# Designing a minibinder for the Fastidiosibacteraceae trp operon repressor

Target sequence: MNEKDSWQKIIKLLTETTSETEMETILEYLLTSEEKVQLAGRISLTHLMLYSKLTQREIAKELGMSISTVTRCSNALKKLPEQAKEQFK

Starting binder: MSEESESEKRKRAIVKILFFFLGLMMIILDKRVERREEEGELEEIEEDEELIDEMVEALARIWDAMENGTLTDEMIEEFFRLMREFLSN

Backbone model:
């Protein structure tokens, strides 16, 4: 089974999931505890970048992240359409 | 209130999953940058960052195409091609 087929299986599983409870069960199975913490931290980073008045240095200190991690998030967000950013609200 | 068609709902779900995958790739990038900075592999960091930038730009085009009703399978496959290239490093 090649890597393309593996990603397609993941997409199919996730797109066919119809409830938050089922989605939580799937993600709990697929992700390690560390990965969940890192993803949650990235969501917090994105929210602070979009909706707080904190500087990037303040965000890095608040979340315990390197300034380079925060800067990369900022650069990525600048490339996204404004309507796409609203999904993180 | 009119409902989205089944095809449109599936496309929105796929695009949200691509944002999730981008989040995972950026976590991997953060870890690679830390390791490569310690080992002095600065050119490799630039290559990884360029691939992530291309993925963000592809996702921005995908979002716009989804909103305009012009999203194609080829656009989604381009995102996965970039992701596979990034993961193979």
């Amino acid at each position: 089974m090649n890597e393309k087929d593996s990603w397609q299986k993941i997409i199919k599983l996730l797109t066919e999931t119809t409830s938050e409870t089922e989605m939580e069960t799937i993600l709990e199975y697929l992700l390690t505890s560390e990965e969940k913490v890192q993803l949650a931290g990235r969501i917090s980073l994105t929210h602070l970048m979009l909706y707080s008045k904190l500087t990037q240095r303040e965000i890095a200190k608040e979340l315990g992240m390197s300034i380079s991690t925060v800067t990369r998030c900022s650069n990525a967000l600048k490339k996204l359409p404004e309507q796409a950013k609203e999904q993180f609200k | 209130m009119s409902e989205e068609s089944e095809s449109e709902k599936r496309k929105r779900a796929i695009v949200k999953i691509l944002f999730f995958f981008l989040g995972l790739m950026m976590i991997i990038l953060d870890k690679r940058v830390e390791r490569r900075e310690e080992e002095g592999e600065l050119e490799e960091i630039e290559e990884d960052e360029e691939l992530i930038d291309e993925m963000v730009e592809a996702l921005a085009r995908i979002w716009d195409a989804m909103e305009n009703g012009t999203l194609t399978d080829e656009m989604i496959e381009e995102f996965f091609r970039l992701m596979r290239e990034f993961l193979s490093n």

All structures and outcomes here are computed, and none has been tested by experiment.

## F19K/A60G/M83I

What follows from changing one residue in each of the binder's three helices? The step is predicted to be strongly deleterious. In the parent, Phe19 lies against target Leu80, Gln87 and Phe88, Ala60 against target Leu80 and Pro81, and Met83 against target Trp7. The variant cannot be placed reliably, perhaps because lysine brings charge to a largely nonpolar patch and glycine loosens a helix.

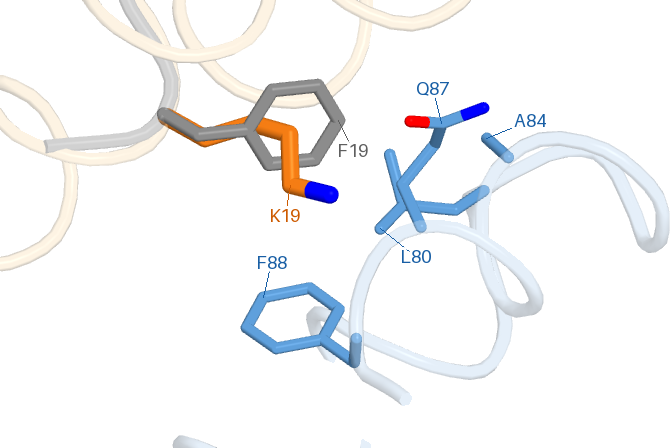
F19K near target Leu80, Gln87 and Phe88, with the old side chain gray, the new one orange and target residues blue. Only one of the repeated predictions is pictured each time, with dashes for its possible hydrogen bonds; the text follows the consensus of the predictions, so the two can differ.

## G23Q/I27N/L87V

How do two amides in helix 1 and a shorter side chain in helix 3 fare? Together they are expected to reduce affinity. Binder Gln23 packs against target Arg42 and Asn27 hydrogen-bonds to it, but Ile27's contacts with target Gln38 and Leu39 disappear. Binder Val87 only grazes target Trp7. The new polar contact apparently cannot repay the lost packing.

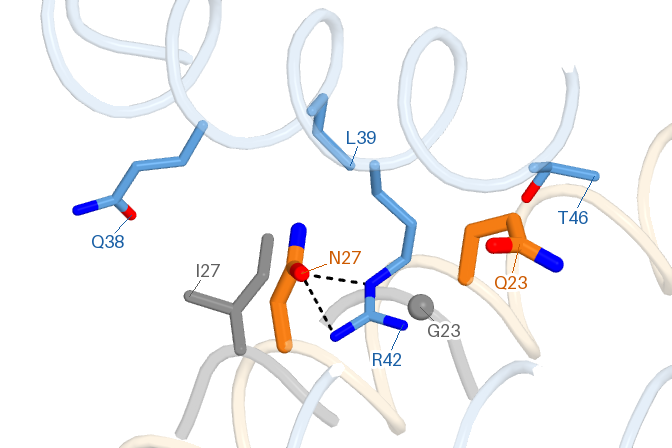
I27N and G23Q near target Gln38, Leu39 and Arg42.

## F19Y/D30H/F80V

What if tyrosine and histidine enter helix 1, and valine helix 3? Predicted affinity falls sharply, and no dependable complex emerges. The step adds a hydroxyl to binder Phe19, removes Asp30's salt bridge to target Arg72, and shrinks Phe80, which rests on target Ile11. Any of these could be responsible.

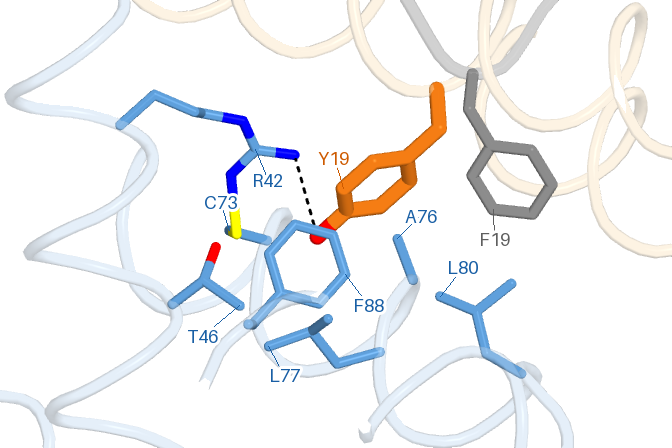
F19Y near target Leu77, Leu80 and Phe88.

## D30Y/K31N/W63S

Does it matter if helix 1 gives up two charges and helix 2 a tryptophan? The combination is predicted to be highly deleterious, leaving the binding mode uncertain. Binder Asp30 and Lys31 pair with target Arg72 and Glu34 in the parent, and neutral replacements cannot form those salt bridges. Serine also lacks the broad ring that binder Trp63 lays across target Pro81, Gln83 and Ala84.

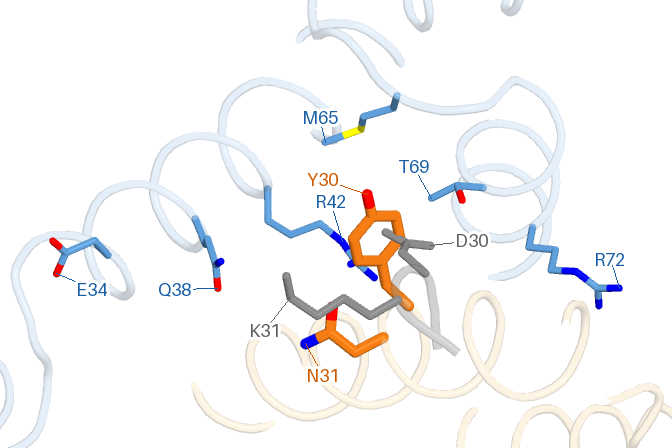
D30Y and K31N near target Glu34, Thr69 and Arg72.

## I17V/V56E/D64N

What comes of trimming helix 1 and moving a negative charge within helix 2? Affinity is expected to drop. Binder Glu56 forms a salt bridge with target Lys79, but neighboring Glu57 loses its own, and Val56's contact with target Leu80 goes. Binder Val17 no longer reaches target Thr15, while Asn64 settles on target Pro81. Nonpolar contact seems to have been spent merely to relocate an ion pair.

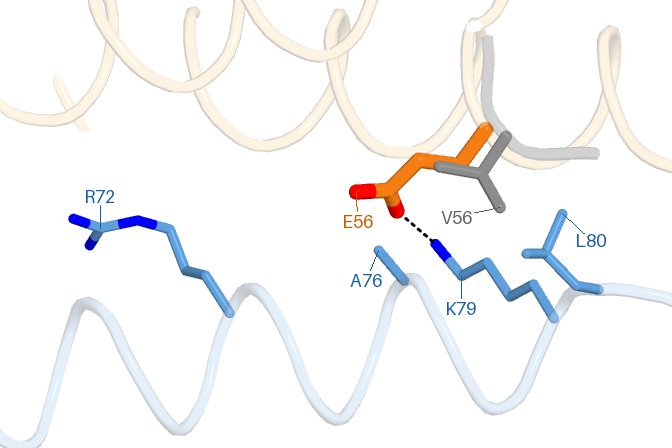
V56E near target Ala76, Lys79 and Leu80.

## F19Q/M26R/L29Q

How does helix 1 respond to three polar replacements? A large loss of affinity is predicted, with no trustworthy pose. Besides removing binder Phe19's ring, the step replaces Met26, which touches target Arg42, Arg72 and Ala76, and Leu29, which touches target Arg72. A new arginine there could be repelled by those of the target.

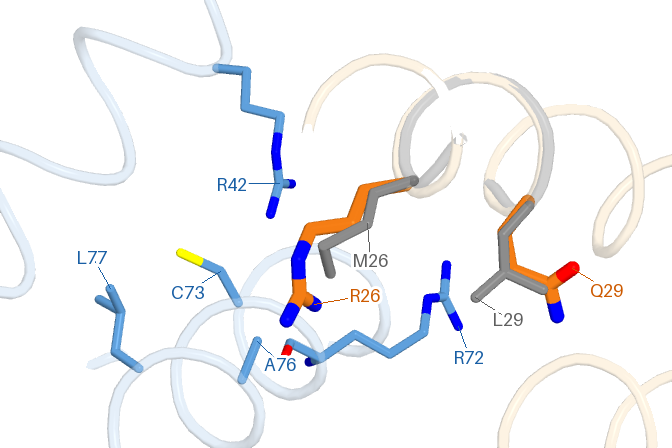
M26R and L29Q, overlaid on the parent's pose, near target Arg42, Arg72 and Ala76.

## D64E/E67R/L87Y

What do larger side chains in helices 2 and 3 bring? They are predicted to be deleterious. Binder Glu64 and Arg67 make firmer contact with target Pro81 and Gln83, respectively, but Tyr87 fails to keep Leu87's hold on target Trp7. As valine also weakens that contact, leucine's shape may suit the site.

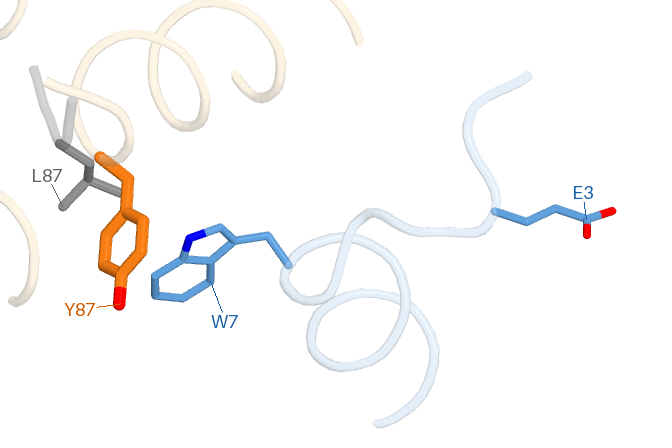
L87Y near target Glu3 and Trp7.

## A13V/K16A/V33T

What is the effect of placing valine, alanine and threonine along helix 1? The step is predicted to be neutral. All three original residues merely brush the target. Binder Val13 now packs against target Thr15, Thr33 hydrogen-bonds to target Arg72, and Ala16 has no lasting contact. Added contacts at the margins evidently need not improve a design.

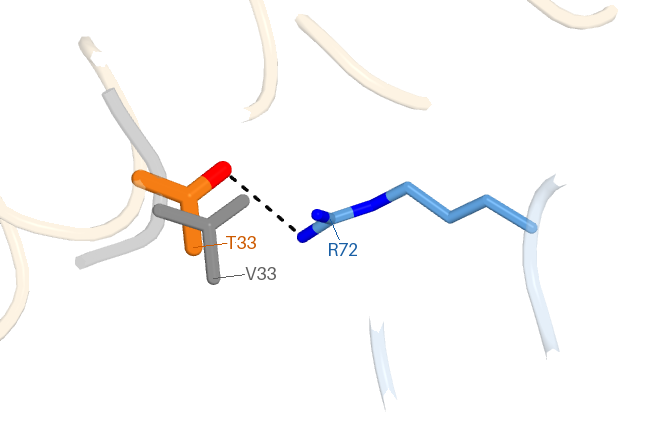
V33T beside target Arg72.

## A13V/K31R/E67D

And if A13V comes with two replacements that preserve charge? Expected affinity is essentially unchanged. Binder Arg31 trades Lys31's salt bridge to target Glu34 for a hydrogen bond to target Gln38, suggesting that this particular ion pair is replaceable. Binder Val13 makes no persistent contact this time, and Asp67 still only skims target Gln83.

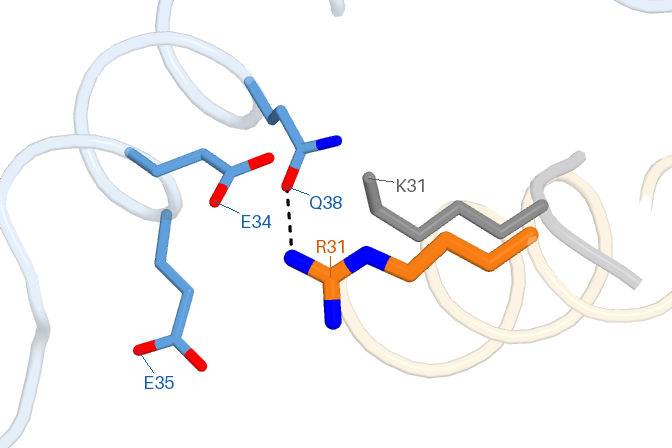
K31R near target Glu34, Glu35 and Gln38.

## F19L/V56D/R84H

Where do leucine, aspartate and histidine, one per helix, leave the design? They are expected to reduce affinity severely, and the pose becomes unreliable. Binder Phe19 and Val56 both cover target Leu80 in the parent, so a smaller residue at one and a charge at the other may undermine the same patch. Binder Arg84 has only glancing contact with target Glu3 and Lys4 to lose.

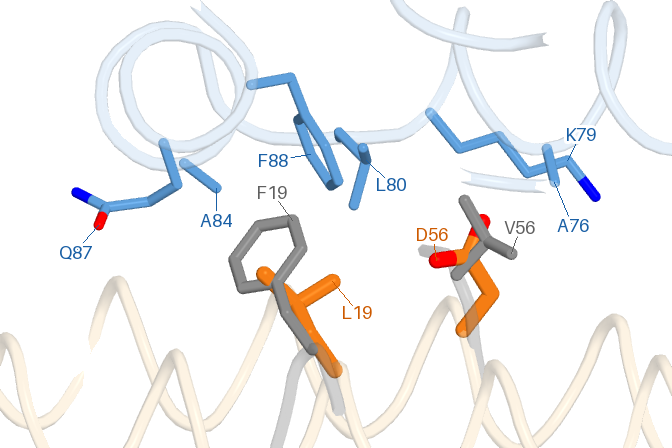
F19L and V56D near target Lys79, Leu80 and Phe88.

## F20W/D30Q/D64I

What happens when a helix 1 ring grows and two aspartates become neutral? The prediction is strongly deleterious, without a convincing complex. Binder Phe20 fits against target Leu27, Leu31 and Leu39, where tryptophan may be too bulky. Binder Gln30 lacks the charge to pair with target Arg72, while position 64 is only peripheral in the parent.

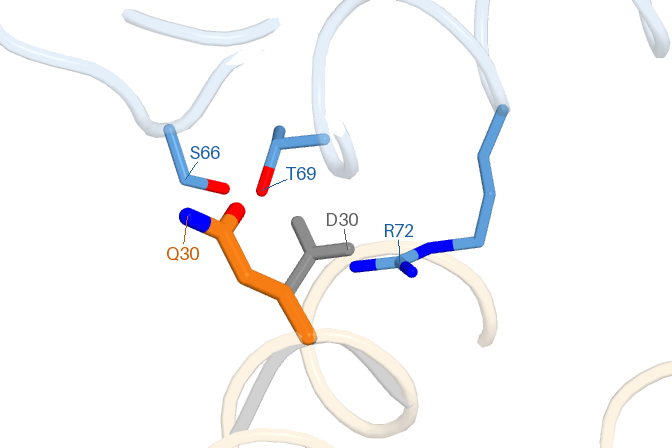
D30Q, overlaid on the parent's pose, near target Thr69 and Arg72.

## L24F/M26A/E77R

Can bulk be redistributed in helix 1 while a charge is reversed in helix 3? Predicted affinity declines steeply, and the binder's placement is unresolved. Phenylalanine may crowd target Leu39, which binder Leu24 touches, and alanine is probably too short to span Met26's site. Binder Arg77 would also bring positive charge near target Lys4.

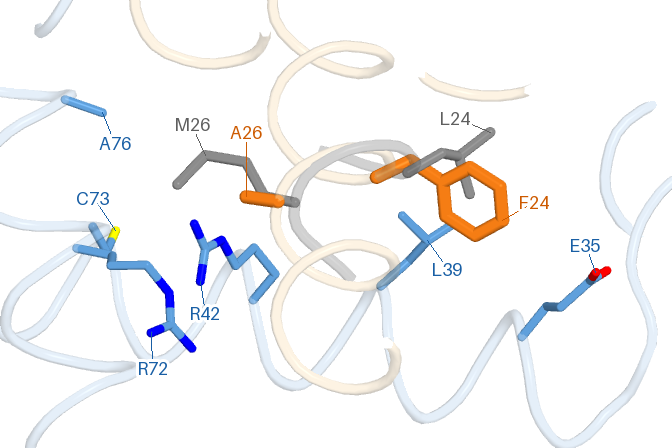
M26A and L24F near target Leu39, Arg42 and Arg72.

## I14L/R81D/S88H

How does an isomer swap in helix 1 combine with two polar replacements in helix 3? The step is predicted to be beneficial, and this variant becomes the parent. Binder Leu14 keeps Ile14's contact with target Thr15, and Asp81, like Arg81, has no stable partner. Binder His88 adds a hydrogen bond to target Glu3 that serine did not make, a plausible but unisolated source of the gain.

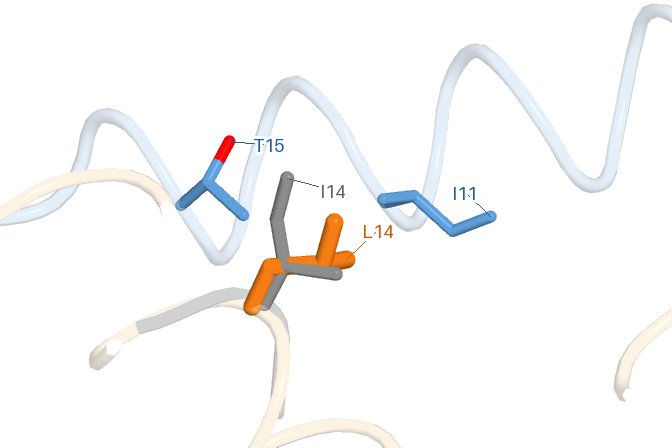
I14L near target Ile11 and Thr15.

## F80I

What does exchanging a helix 3 ring for a branched chain do? It is expected to enhance affinity, and is carried forward. Binder Ile80 still packs against target Ile11, while Asp81 and Arg84 gain salt bridges to target Lys4 and Glu3, respectively. Binder Phe21 gains target Leu14, though Ile17 loses target Thr15. The smaller side chain may let helix 3 seat more closely.

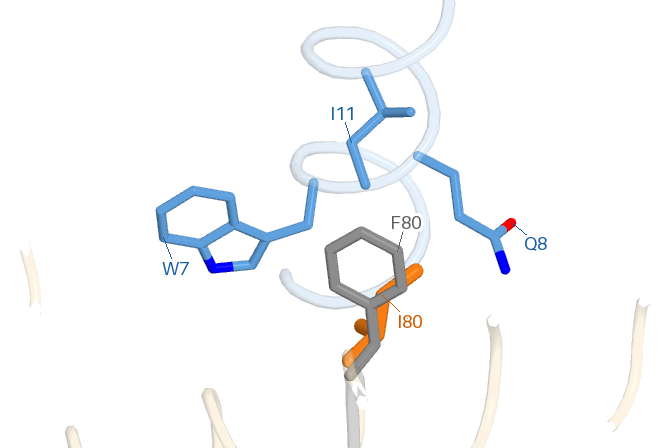
F80I near target Trp7, Gln8 and Ile11.

## F20L/W63L/E77N

Do two leucines for rings, plus an asparagine in helix 3, shift the balance? They are predicted to be strongly deleterious. Binder Leu20 retains target Leu39 but loses target Leu27 and Leu31. Binder Leu63 still touches target Pro81 and Ala84, with a backbone hydrogen bond replacing its packing on target Gln83, and Asn77 hydrogen-bonds to target Gln8. These bonds seem poor substitutes for aromatic surface.

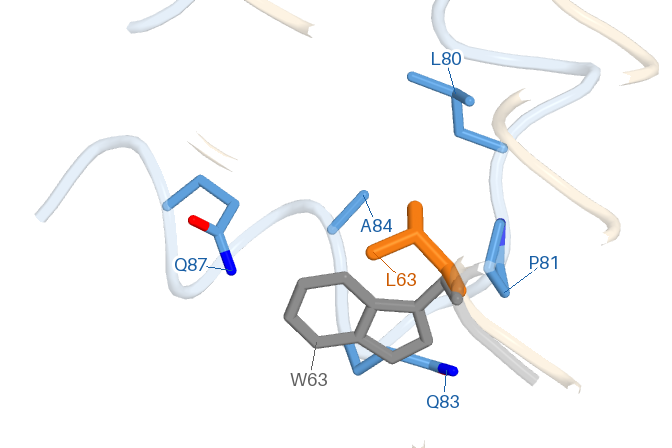
W63L near target Pro81, Gln83 and Ala84.

## L14Q/V33I/R84I

What about a glutamine in helix 1 and isoleucines in helices 1 and 3? Affinity is expected to rise, and all three replacements join the parent. Binder Ile84 gives up Arg84's salt bridge but packs against target Glu3, Lys4 and Trp7, and Ile80 now reaches Trp7 too. Binder Ile33 packs against target Arg72, which loses its salt bridge to binder Glu49. Position 14 barely meets the target before or after. Better nonpolar packing may outweigh the lost ion pairs.

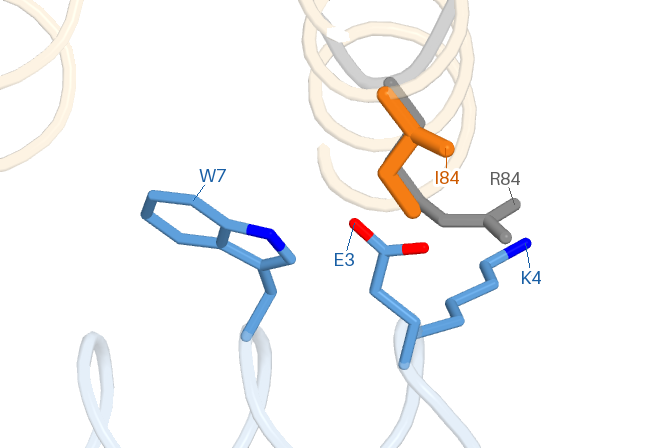
R84I near target Glu3, Lys4 and Trp7.

## I62A

What does shortening an isoleucine in helix 2 do? The replacement is predicted to be deleterious. Neither side chain steadily touches the target, so direct contacts do not explain this. Binder Ile80 loses target Trp7 while Ala13 gains target Thr15, suggesting that Ile62 supports the binder's own helix arrangement.

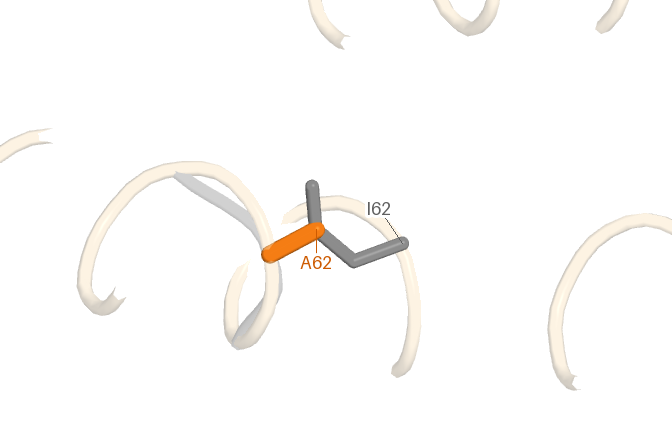
I62A, with no target residue close enough to be drawn.

## What the predictions favor

The best design carries I14Q/V33I/F80I/R81D/R84I/S88H and is predicted to be far better than the start, with a confidently modelled interface.

Final binder: MSEESESEKRKRAQVKILFFFLGLMMIILDKRIERREEEGELEEIEEDEELIDEMVEALARIWDAMENGTLTDEMIEEFIDLMIEFLHN

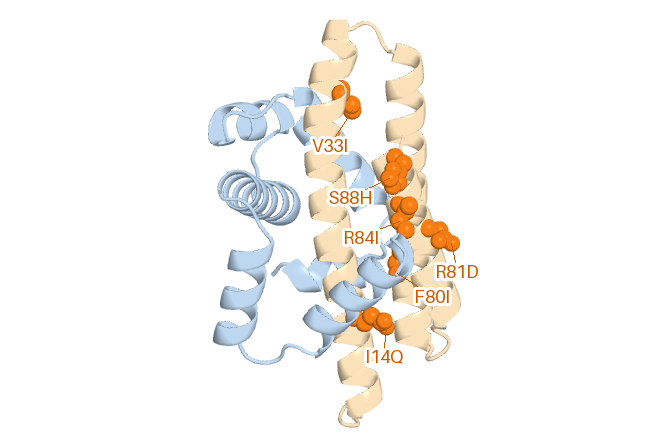
The final complex, with the target pale blue, the binder pale orange and side chains that differ from the start as orange spheres.

The predictions favor keeping the binder's aromatic core: Phe19 against target Leu80 and Phe88, Phe20 against the target's leucine cluster, Phe21 against target Trp7, Ile10 and Ile11, and Trp63 over target Pro81 and Ala84. Nonpolar Leu24, Met26, Ile27 and Val56 fill in around them. On helix 3, aliphatic Ile80, Ile84 and Leu87 join Met83 around target Trp7.

Polar partners are favored at the edges: binder Asp30 for target Arg72, Glu57 for target Lys79, Asp81 for target Lys4 and His88 for target Glu3. Binder position 31 tolerates lysine or arginine.

The models argue against altering the rings at binder positions 19, 20 and 63, neutralizing Asp30, charging position 56, trading nonpolar packing for hydrogen bonds, or trimming Ile62. Only F80I and I62A are tested alone, so the other preferences remain inferences from contacts and combined replacements.